Target, an MCM3-like winged helix domain-containing protein: MFTTKTFKAGLLDAFKSAHAQSIAMPALMDALNKNNDSPFSPGEVKAALEFMEEANHIMVSENIVFLI

Starting nanobody, numbered sequentially along the chain: DVQLVESGGGLVQAGGSLRLSCAASGFTFSNYVMYWGRQAPGKGREWVSGINQDGSQKAYASSVKGRFTISRDNAKNTLYLQMNNLKPEDTALYYCVKLTFNDDYDDDDDGVYHYWGQGTQVTVSS

The predicted pose of the binder on its target:
């Protein structure tokens, strides 16, 4: 079971490494799992993104994730 | 210095329309994703919409999707929000927002800084 804090750190690292404030979902999934020995499942990512959006850390639209 | 100056707010009846503008200066506008946020009286800030650098990708809060349209004109360093079919619950102070990464990132920080304008008041009467 992953924590919101662990996912949030990985999310911010993905945006920072891409030098971007928005990223397409497939690229985000690749970035989150690239350096992770215990990669997130699609269901875990979906649930975490929903939580992060509800907590005002991201906005999701048409498979694009905007950092806010 | 970053400056974000919102305008176009006002008093409008429910069902009406308004167009907000945000004049940006002090940074290369076209290099940044831009956002609209709002804060209703007695409530926390709420994100409304975002738009990427060339305007090809846009995001909306579910409460405004289909009614609000974000756009930008990079030649004029201006961000826009077209608000149609306004409802009393849209009453709020509306802010233009710029985000940048926090170079002093640590474990307890969001890793970002938000620059907020002064806001423009939108009041929707029933």
């Amino acid at each position: 079971m992953f924590t919101t804090k662990t996912f949030k750190a990985g999310l911010l690292d993905a945006f920072k490494s891409a030098h971007a404030q928005s990223i397409a979902m497939p690229a985000l999934m690749d970035a989150l799992n690239k350096n992770n020995d215990s990669p997130f499942s699609p269901g875990e990512v979906k649930a975490a993104l929903e939580f992060m959006e509800e907590a005002n850390h991201i906005m999701v639209s048409e498979n694009i994730v905007f950092l806010i | 210095d970053v400056q974000l100056v919102e305008s176009g707010g006002g008093l409008v009846q429910a069902g009406g329309s308004l167009r907000l503008s945000c004049a940006a200066s002090g940074f290369t506008f076209s290099n940044y994703v831009m956002y609209w946020g709002r804060q209703a009286p007695g409530k926390g800030r709420e994100w409304v919409s975002g738009i990427n650098q060339d305007g090809s990708q846009k995001a909306y809060a579910s409460s405004v999707k289909g009614r609000f349209t974000i756009s930008r004109d990079n030649a004029k360093n201006t961000l826009y929000l077209q608000m149609n079919n306004l409802k009393p619950e849209d009453t709020a102070l509306y802010y233009c927002v710029k985000l940048t990464f926090n170079d002093d990132y640590d474990d307890d920080d969001d890793g970002v800084y938000h620059y907020w304008g002064q806001g423009t008041q939108v009041t929707v009467s029933s």

All structures and binding outcomes here are computed predictions, not measurements.

## Round 1: Positions 50 and 107

What is your call on the binder changes Gly50Leu and Asp107Gln: keep, cut, or indifferent?

Prediction: Indifferent; binding is about flat, so the starting design remains the parent. In CDR2, Leu50 packs against the target's Met59 and Phe66, which glycine hardly reaches. In CDR3, position 107 loses its faint contact with target Lys5. Binder Tyr35 gains a hydrogen bond to target Gln21 while binder Leu99 loses one, so gains and losses may cancel.

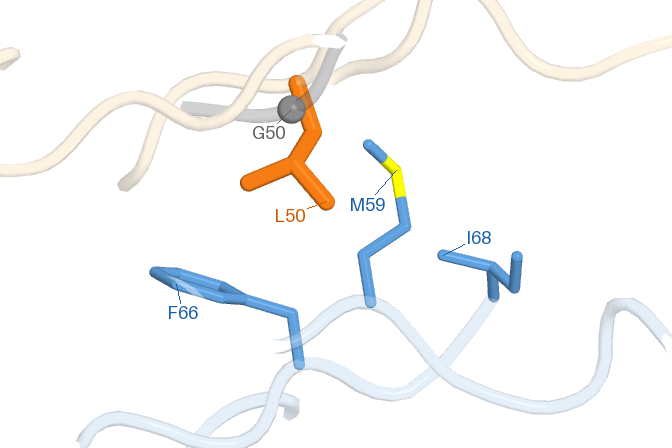
Gly50Leu beside target Met59, Phe66 and Ile68, with the old side chain gray, the new one orange and target residues blue. In every panel, a dashed line is a polar contact in that particular model; the text counts only contacts that most of the models share.

## Round 2: Positions 112 and 114

Is it true that Val112Trp and His114Tyr would leave binding unaffected?

Prediction: No, binding drops sharply, and the parent stays. These CDR3 positions originally rest on the target's Leu67 and Ile68, respectively. The variant yields no reliable bound structure. Larger rings may crowd this end of the target, but neither change can be singled out.

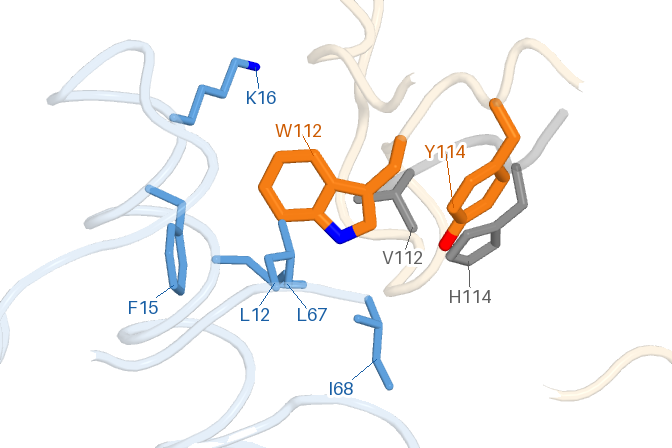
Val112Trp and His114Tyr with target Leu12, Phe15, Lys16, Leu67 and Ile68.

## Round 3: Positions 33, 99 and 107

Would Val33Gln, Leu99Arg and Asp107Gln disrupt binding?

Prediction: No, they enhance it, and all three enter the new parent. In CDR1, Gln33 keeps valine's packing on target Gln21 and Phe66 and hydrogen-bonds to the backbone of Gln21 and Leu67. In CDR3, Arg99 trades leucine's contacts with target Gln21, Leu67 and Ile68 for a hydrogen bond to the Ile68 backbone. Gln107 now packs on target Lys8, His57 and Leu67, also bonding to the His57 backbone.

Long polar side chains seem suited to this exposed backbone. However, the binder also shifts, its Phe101 leaving target Phe15 and Lys16, and no single change can claim the gain.

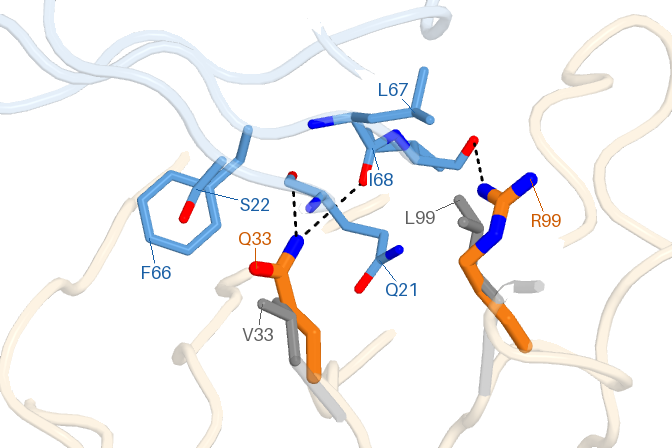
Val33Gln and Leu99Arg with target Gln21, Phe66, Leu67 and Ile68.

## Round 4: Positions 52 and 59

Could you tell me whether Asn52Thr and Ala59Tyr improve affinity?

Prediction: No, affinity falls steeply, and the pair is dropped. In the parent's CDR2, Asn52 only grazes target Ser22 and Phe66, while Ala59 sits against target Met59 and Phe66. No convincing complex emerges for the variant. Tyrosine may be too large for the space alanine occupies.

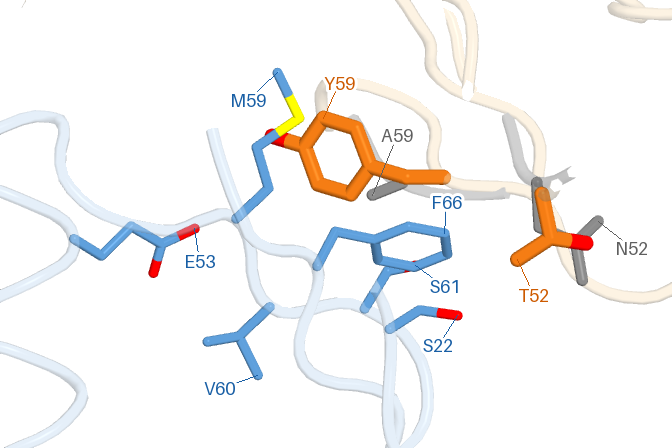
Ala59Tyr and Asn52Thr with target Ser22, Met59, Ser61 and Phe66.

## Round 5: Position 99

If Arg99Phe were made, would you call the result a stronger or weaker binder?

Prediction: Much weaker, so Arg99 stays. Arginine hydrogen-bonds to the backbone of Ile68, the last residue of this target chain. Phenylalanine's side chain cannot do so, and the complex can no longer be modelled with confidence. The lost bond and the rigid ring could both contribute.

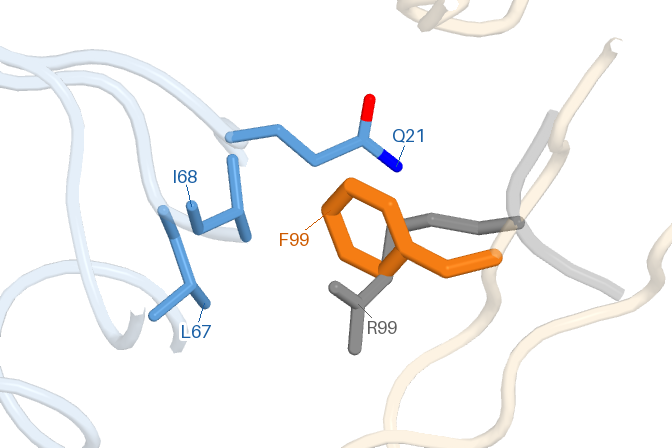
Arg99Phe with target Gln21, Leu67 and Ile68.

## Round 6: Positions 51, 52 and 58

Keep, cut, or indifferent: how do you judge Ile51Val, Asn52Thr and Lys58Leu?

Prediction: Indifferent; binding barely moves, and the parent stands. All three CDR2 positions start with only glancing contacts. Val51 still just brushes target Phe66, Thr52 packs against it, and the Leu58 backbone bonds to target Ser61. Meanwhile, binder Gln57 loses its hydrogen bond to target Ser22. Since Thr52 is tolerated here, Tyr59 becomes the likelier cause of round 4's loss.

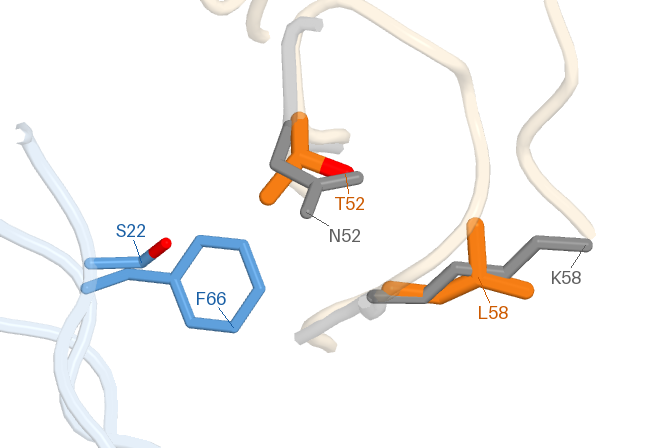
Asn52Thr and Lys58Leu with target Ser22 and Phe66.

## Round 7: Position 33

Is it true that Gln33Leu would make no difference to binding?

Prediction: No, binding drops, and Gln33 is retained. Leucine still packs on target Gln21 and Phe66, but it has no amide to hydrogen-bond with the backbone of Gln21 and Leu67. Because this change comes alone, it suggests that glutamine's polar tip matters beyond filling space.

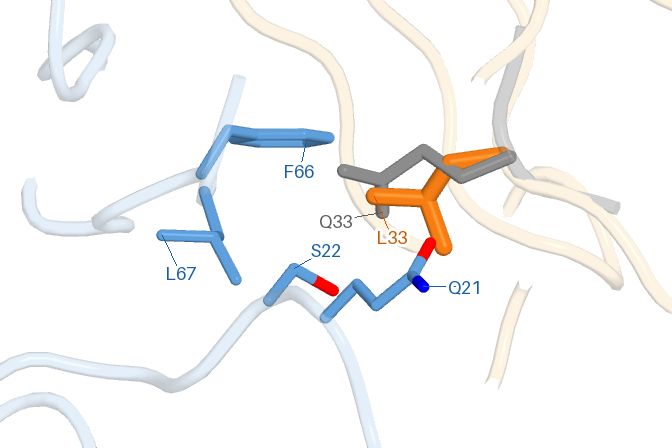
Gln33Leu with target Gln21, Ser22, Phe66 and Leu67.

## Round 8: Positions 99 and 106

Would Arg99Lys and Asp106Ile disrupt binding?

Prediction: Yes, binding suffers, and neither is kept. In CDR3, Ile106 packs on target Leu12, His57, Leu67 and Ile68, where aspartate has no lasting contact. But the shorter Lys99 loses arginine's bond to the Ile68 backbone, and binder Gln53 and Tyr105 lose theirs to target Gln21. The new hydrophobic packing apparently cannot repay those losses, and positive charge alone may not suffice at 99.

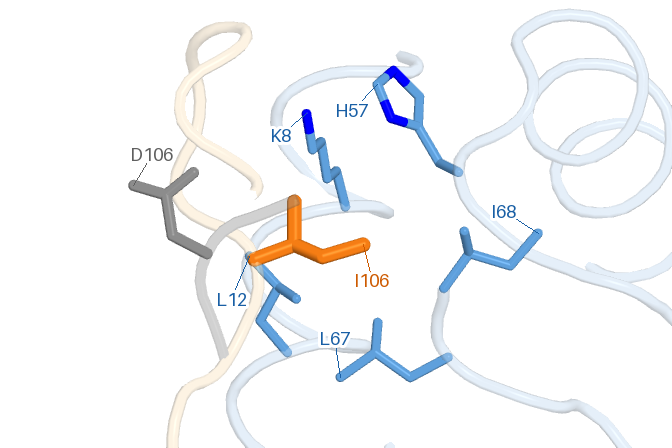
Asp106Ile with target Lys8, Leu12, His57, Leu67 and Ile68.

## Round 9: Position 50

Would you say that Gly50Leu, on its own, improves affinity?

Prediction: Yes, affinity improves, and Leu50 joins the parent. Leucine packs on the target's Met59 and Phe66, a hydrophobic strand surface that glycine leaves largely uncovered. The binder's Lys58 backbone also bonds to target Ser61, although Gln33 gives up its Phe66 packing and its bond to the Gln21 backbone. The same change is neutral in round 1, with a different parent and a companion change, so its value seems to depend on context.

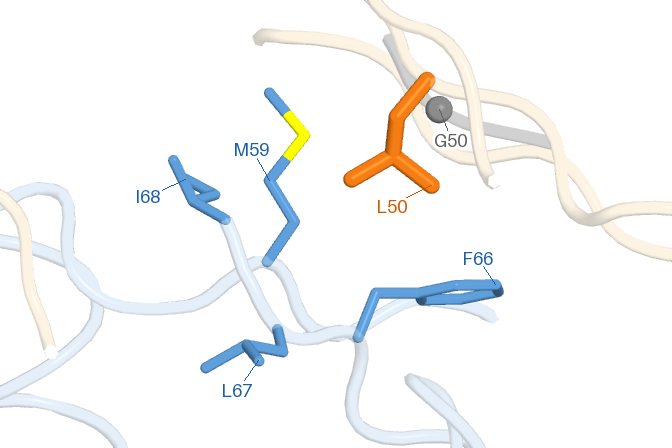
Gly50Leu with target Met59, Phe66, Leu67 and Ile68.

## Round 10: Positions 58 and 59

With Lys58Phe and Ala59Pro, would the binder be stronger or weaker?

Prediction: Weaker, so the parent is unchanged. Pro59 preserves alanine's packing on target Met59 and Phe66, but position 58 loses its backbone bond to target Ser61, and binder Gln57 comes away from target Ile64. Proline restricts backbone geometry and may distort this stretch of CDR2, though phenylalanine could share the blame.

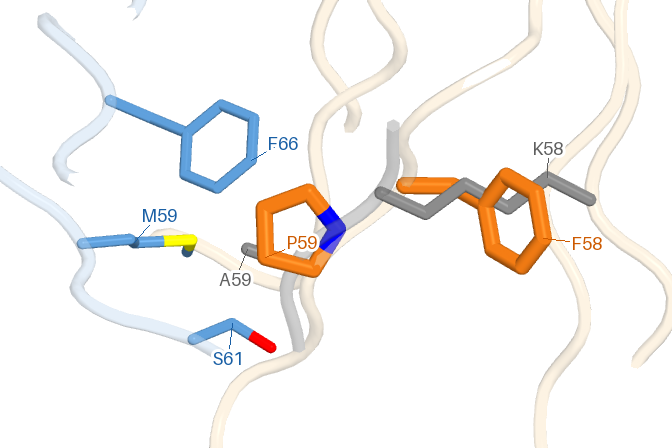
Ala59Pro and Lys58Phe with target Met59, Ser61 and Phe66.

## Round 11: Positions 57 and 100

Give me a call on Gln57Arg and Thr100Leu: keep, cut, or indifferent?

Prediction: Keep; binding improves, and both pass into the parent. In CDR2, Arg57 retains glutamine's packing on target Ile64 and Phe66 and its hydrogen bond to Ser22, and it now bonds to the Ser22 backbone too. Binder Tyr105 also gains bonds to target Gln21 and the Ala20 backbone. Position 100 in CDR3 has no consistent target contact before or after. Arginine's reach is the more visible explanation, but leucine might help by shaping the loop.

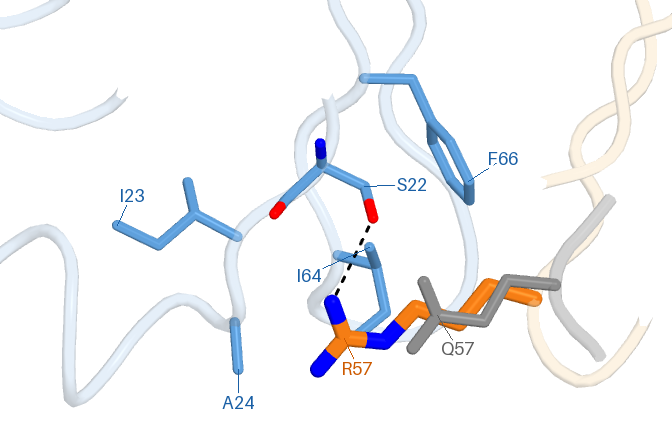
Gln57Arg with target Ser22, Ile64 and Phe66.

## Round 12: Positions 33 and 107

Is it true that the reversions Gln33Val and Gln107Asp would leave binding as it is?

Prediction: No, binding drops greatly, and both glutamines stay. Val33 still packs on target Gln21 but cannot supply the bond to the Leu67 backbone, and binder Tyr35 loses its own bond there. Position 107 only skims target Leu12 in either form, so the contacts point more toward position 33.

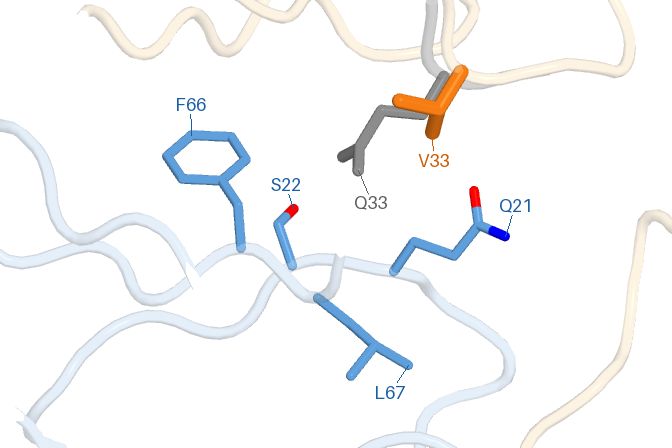
Gln33Val with target Gln21, Ser22, Phe66 and Leu67.

## Round 13: Position 33

Would Gln33Lys disrupt binding?

Prediction: Yes, severely, and the change is discarded. Glutamine lies against target Gln21 while bonding to the Leu67 backbone; with lysine, no dependable binding arrangement is found. A neutral amide can both donate and accept hydrogen bonds, whereas lysine only donates and brings a charge that may be costly to bury.

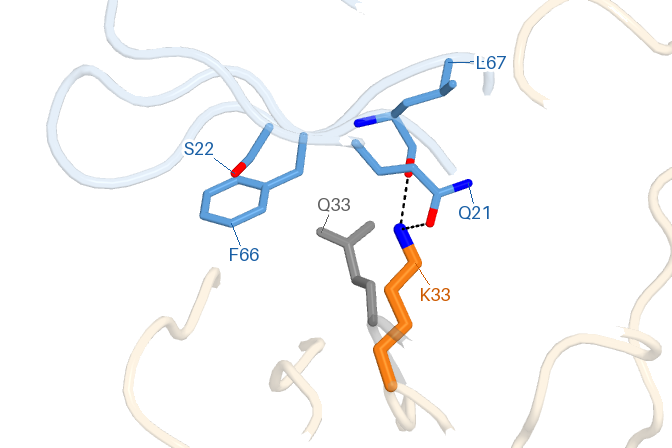
Gln33Lys with target Gln21, Ser22, Phe66 and Leu67.

## Round 14: Positions 33 and 109

Can you tell me whether Gln33Leu and Asp109Tyr raise affinity?

Prediction: No, affinity drops, and the parent holds. Leu33 again keeps its packing on target Gln21 while losing the bond to the Leu67 backbone. In CDR3, Asp109 forms a salt bridge with Lys8 on the target's helix, which neutral Tyr109 scarcely contacts. Either lost polar interaction could contribute.

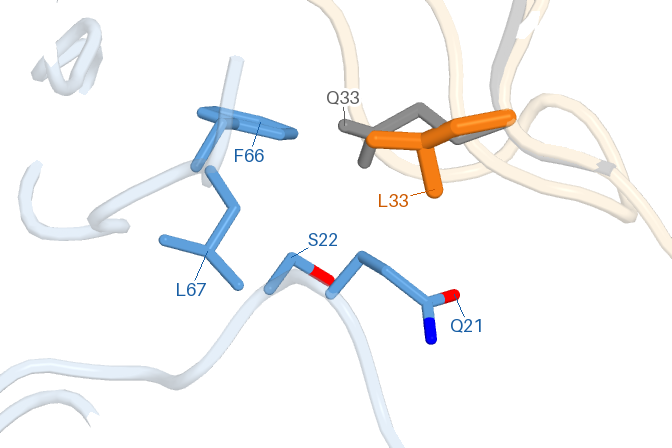
Gln33Leu with target Gln21, Ser22, Phe66 and Leu67.

## Round 15: Positions 106 and 114

If Asp106Leu and His114Phe were made, would binding be stronger or weaker?

Prediction: Far weaker, so neither is adopted. Leu106 loses aspartate's slight contact with target Leu12, and Phe114 packs on target Ile68 as histidine does. These local contacts explain little. The larger losses lie elsewhere: binder Gln33 and Tyr105 lose contacts with target Gln21, and binder Tyr35 loses its bond to the Leu67 backbone, suggesting that the binder sits differently.

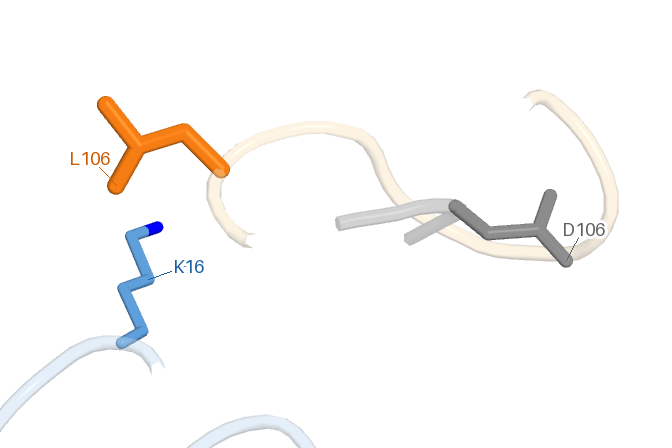
Asp106Leu with target Lys16, showing the old binder laid onto the new pose.

## Round 16: Positions 50, 57 and 105

Should Leu50Pro, Arg57Lys and Tyr105Phe be kept, cut, or met with indifference?

Prediction: Cut; binding worsens greatly, and the parent remains. Pro50 still packs on target Met59 and Phe66, and Lys57 on target Ile64 and Phe66, but arginine's bonds to Ser22 disappear. In CDR3, Phe105 stays against target Phe15 and Lys16, yet it leaves Leu67 and loses tyrosine's bonds to Gln21 and the Ala20 backbone. With much of the packing intact, lost hydrogen bonds are a plausible cause, as is strain from proline.

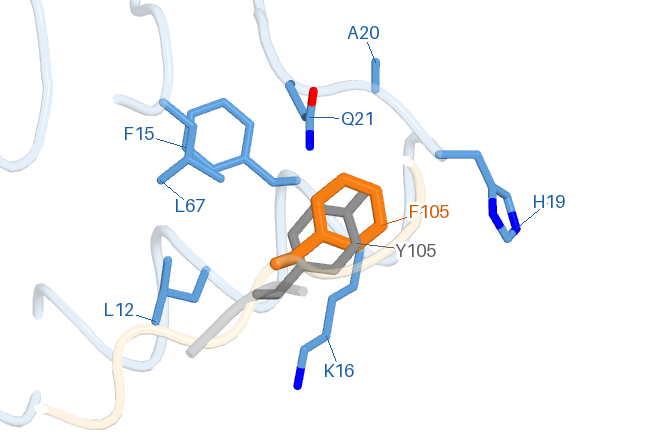
Tyr105Phe with target Phe15, Lys16, Ala20, Gln21 and Leu67.

## Round 17: Positions 33, 35 and 105

Is it true that Gln33His, Tyr35Ile and Tyr105Gln would leave binding unaffected?

Prediction: No, binding falls a long way, and none is carried forward. In CDR1, His33 and Ile35 keep their packing on target Gln21 and Ile68, respectively, but neither bonds to the Leu67 backbone. Gln105 retains only the contact with target Lys16, giving up tyrosine's hydrogen bonds and its packing on Phe15 and Leu67. The damage is probably shared.

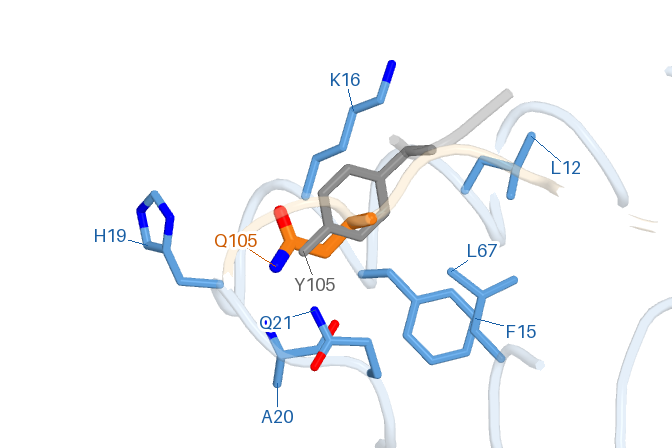
Tyr105Gln with target Phe15, Lys16, Ala20, Gln21 and Leu67.

## What this target wants

The best design comes from round 11 and carries Val33Gln, Gly50Leu, Gln57Arg, Leu99Arg, Thr100Leu and Asp107Gln. It is predicted to bind far better than the start, with a confidently modelled interface.

Final sequence: DVQLVESGGGLVQAGGSLRLSCAASGFTFSNYQMYWGRQAPGKGREWVSLINQDGSRKAYASSVKGRFTISRDNAKNTLYLQMNNLKPEDTALYYCVKRLFNDDYDQDDDGVYHYWGQGTQVTVSS

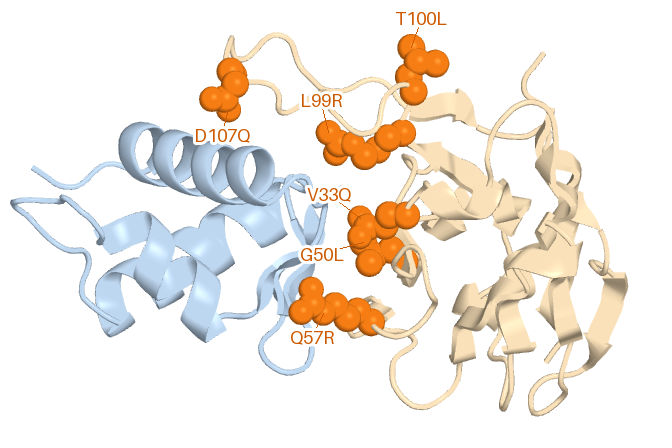
The final complex, with the target pale blue, the binder pale orange and side chains that differ from the start as orange spheres.

The predictions favor hydrogen bonds to the target's exposed backbone: binder Gln33 and Tyr35 to Leu67, Arg99 to Ile68, and Arg57 to Ser22. Single changes give the clearest support to a neutral amide at 33 and arginine at 99.

They also favor nonpolar cover for target Met59 and Phe66, from leucine at binder position 50 and a small residue at 59. Binder Trp47 and His114 flank target Ile68. Binder Tyr105 offers a ring for target Phe15, Lys16 and Leu67 along with hydrogen bonds to Ala20 and Gln21, and an acid at 109 pairs with target Lys8.

They disfavor replacing the hydrogen-bonding side chains with hydrophobic ones or with lysine. On less direct evidence from combined changes, they also argue against prolines at 50 and 59, bulkier rings at 59, 112 and 114, and hydrophobic residues at 106.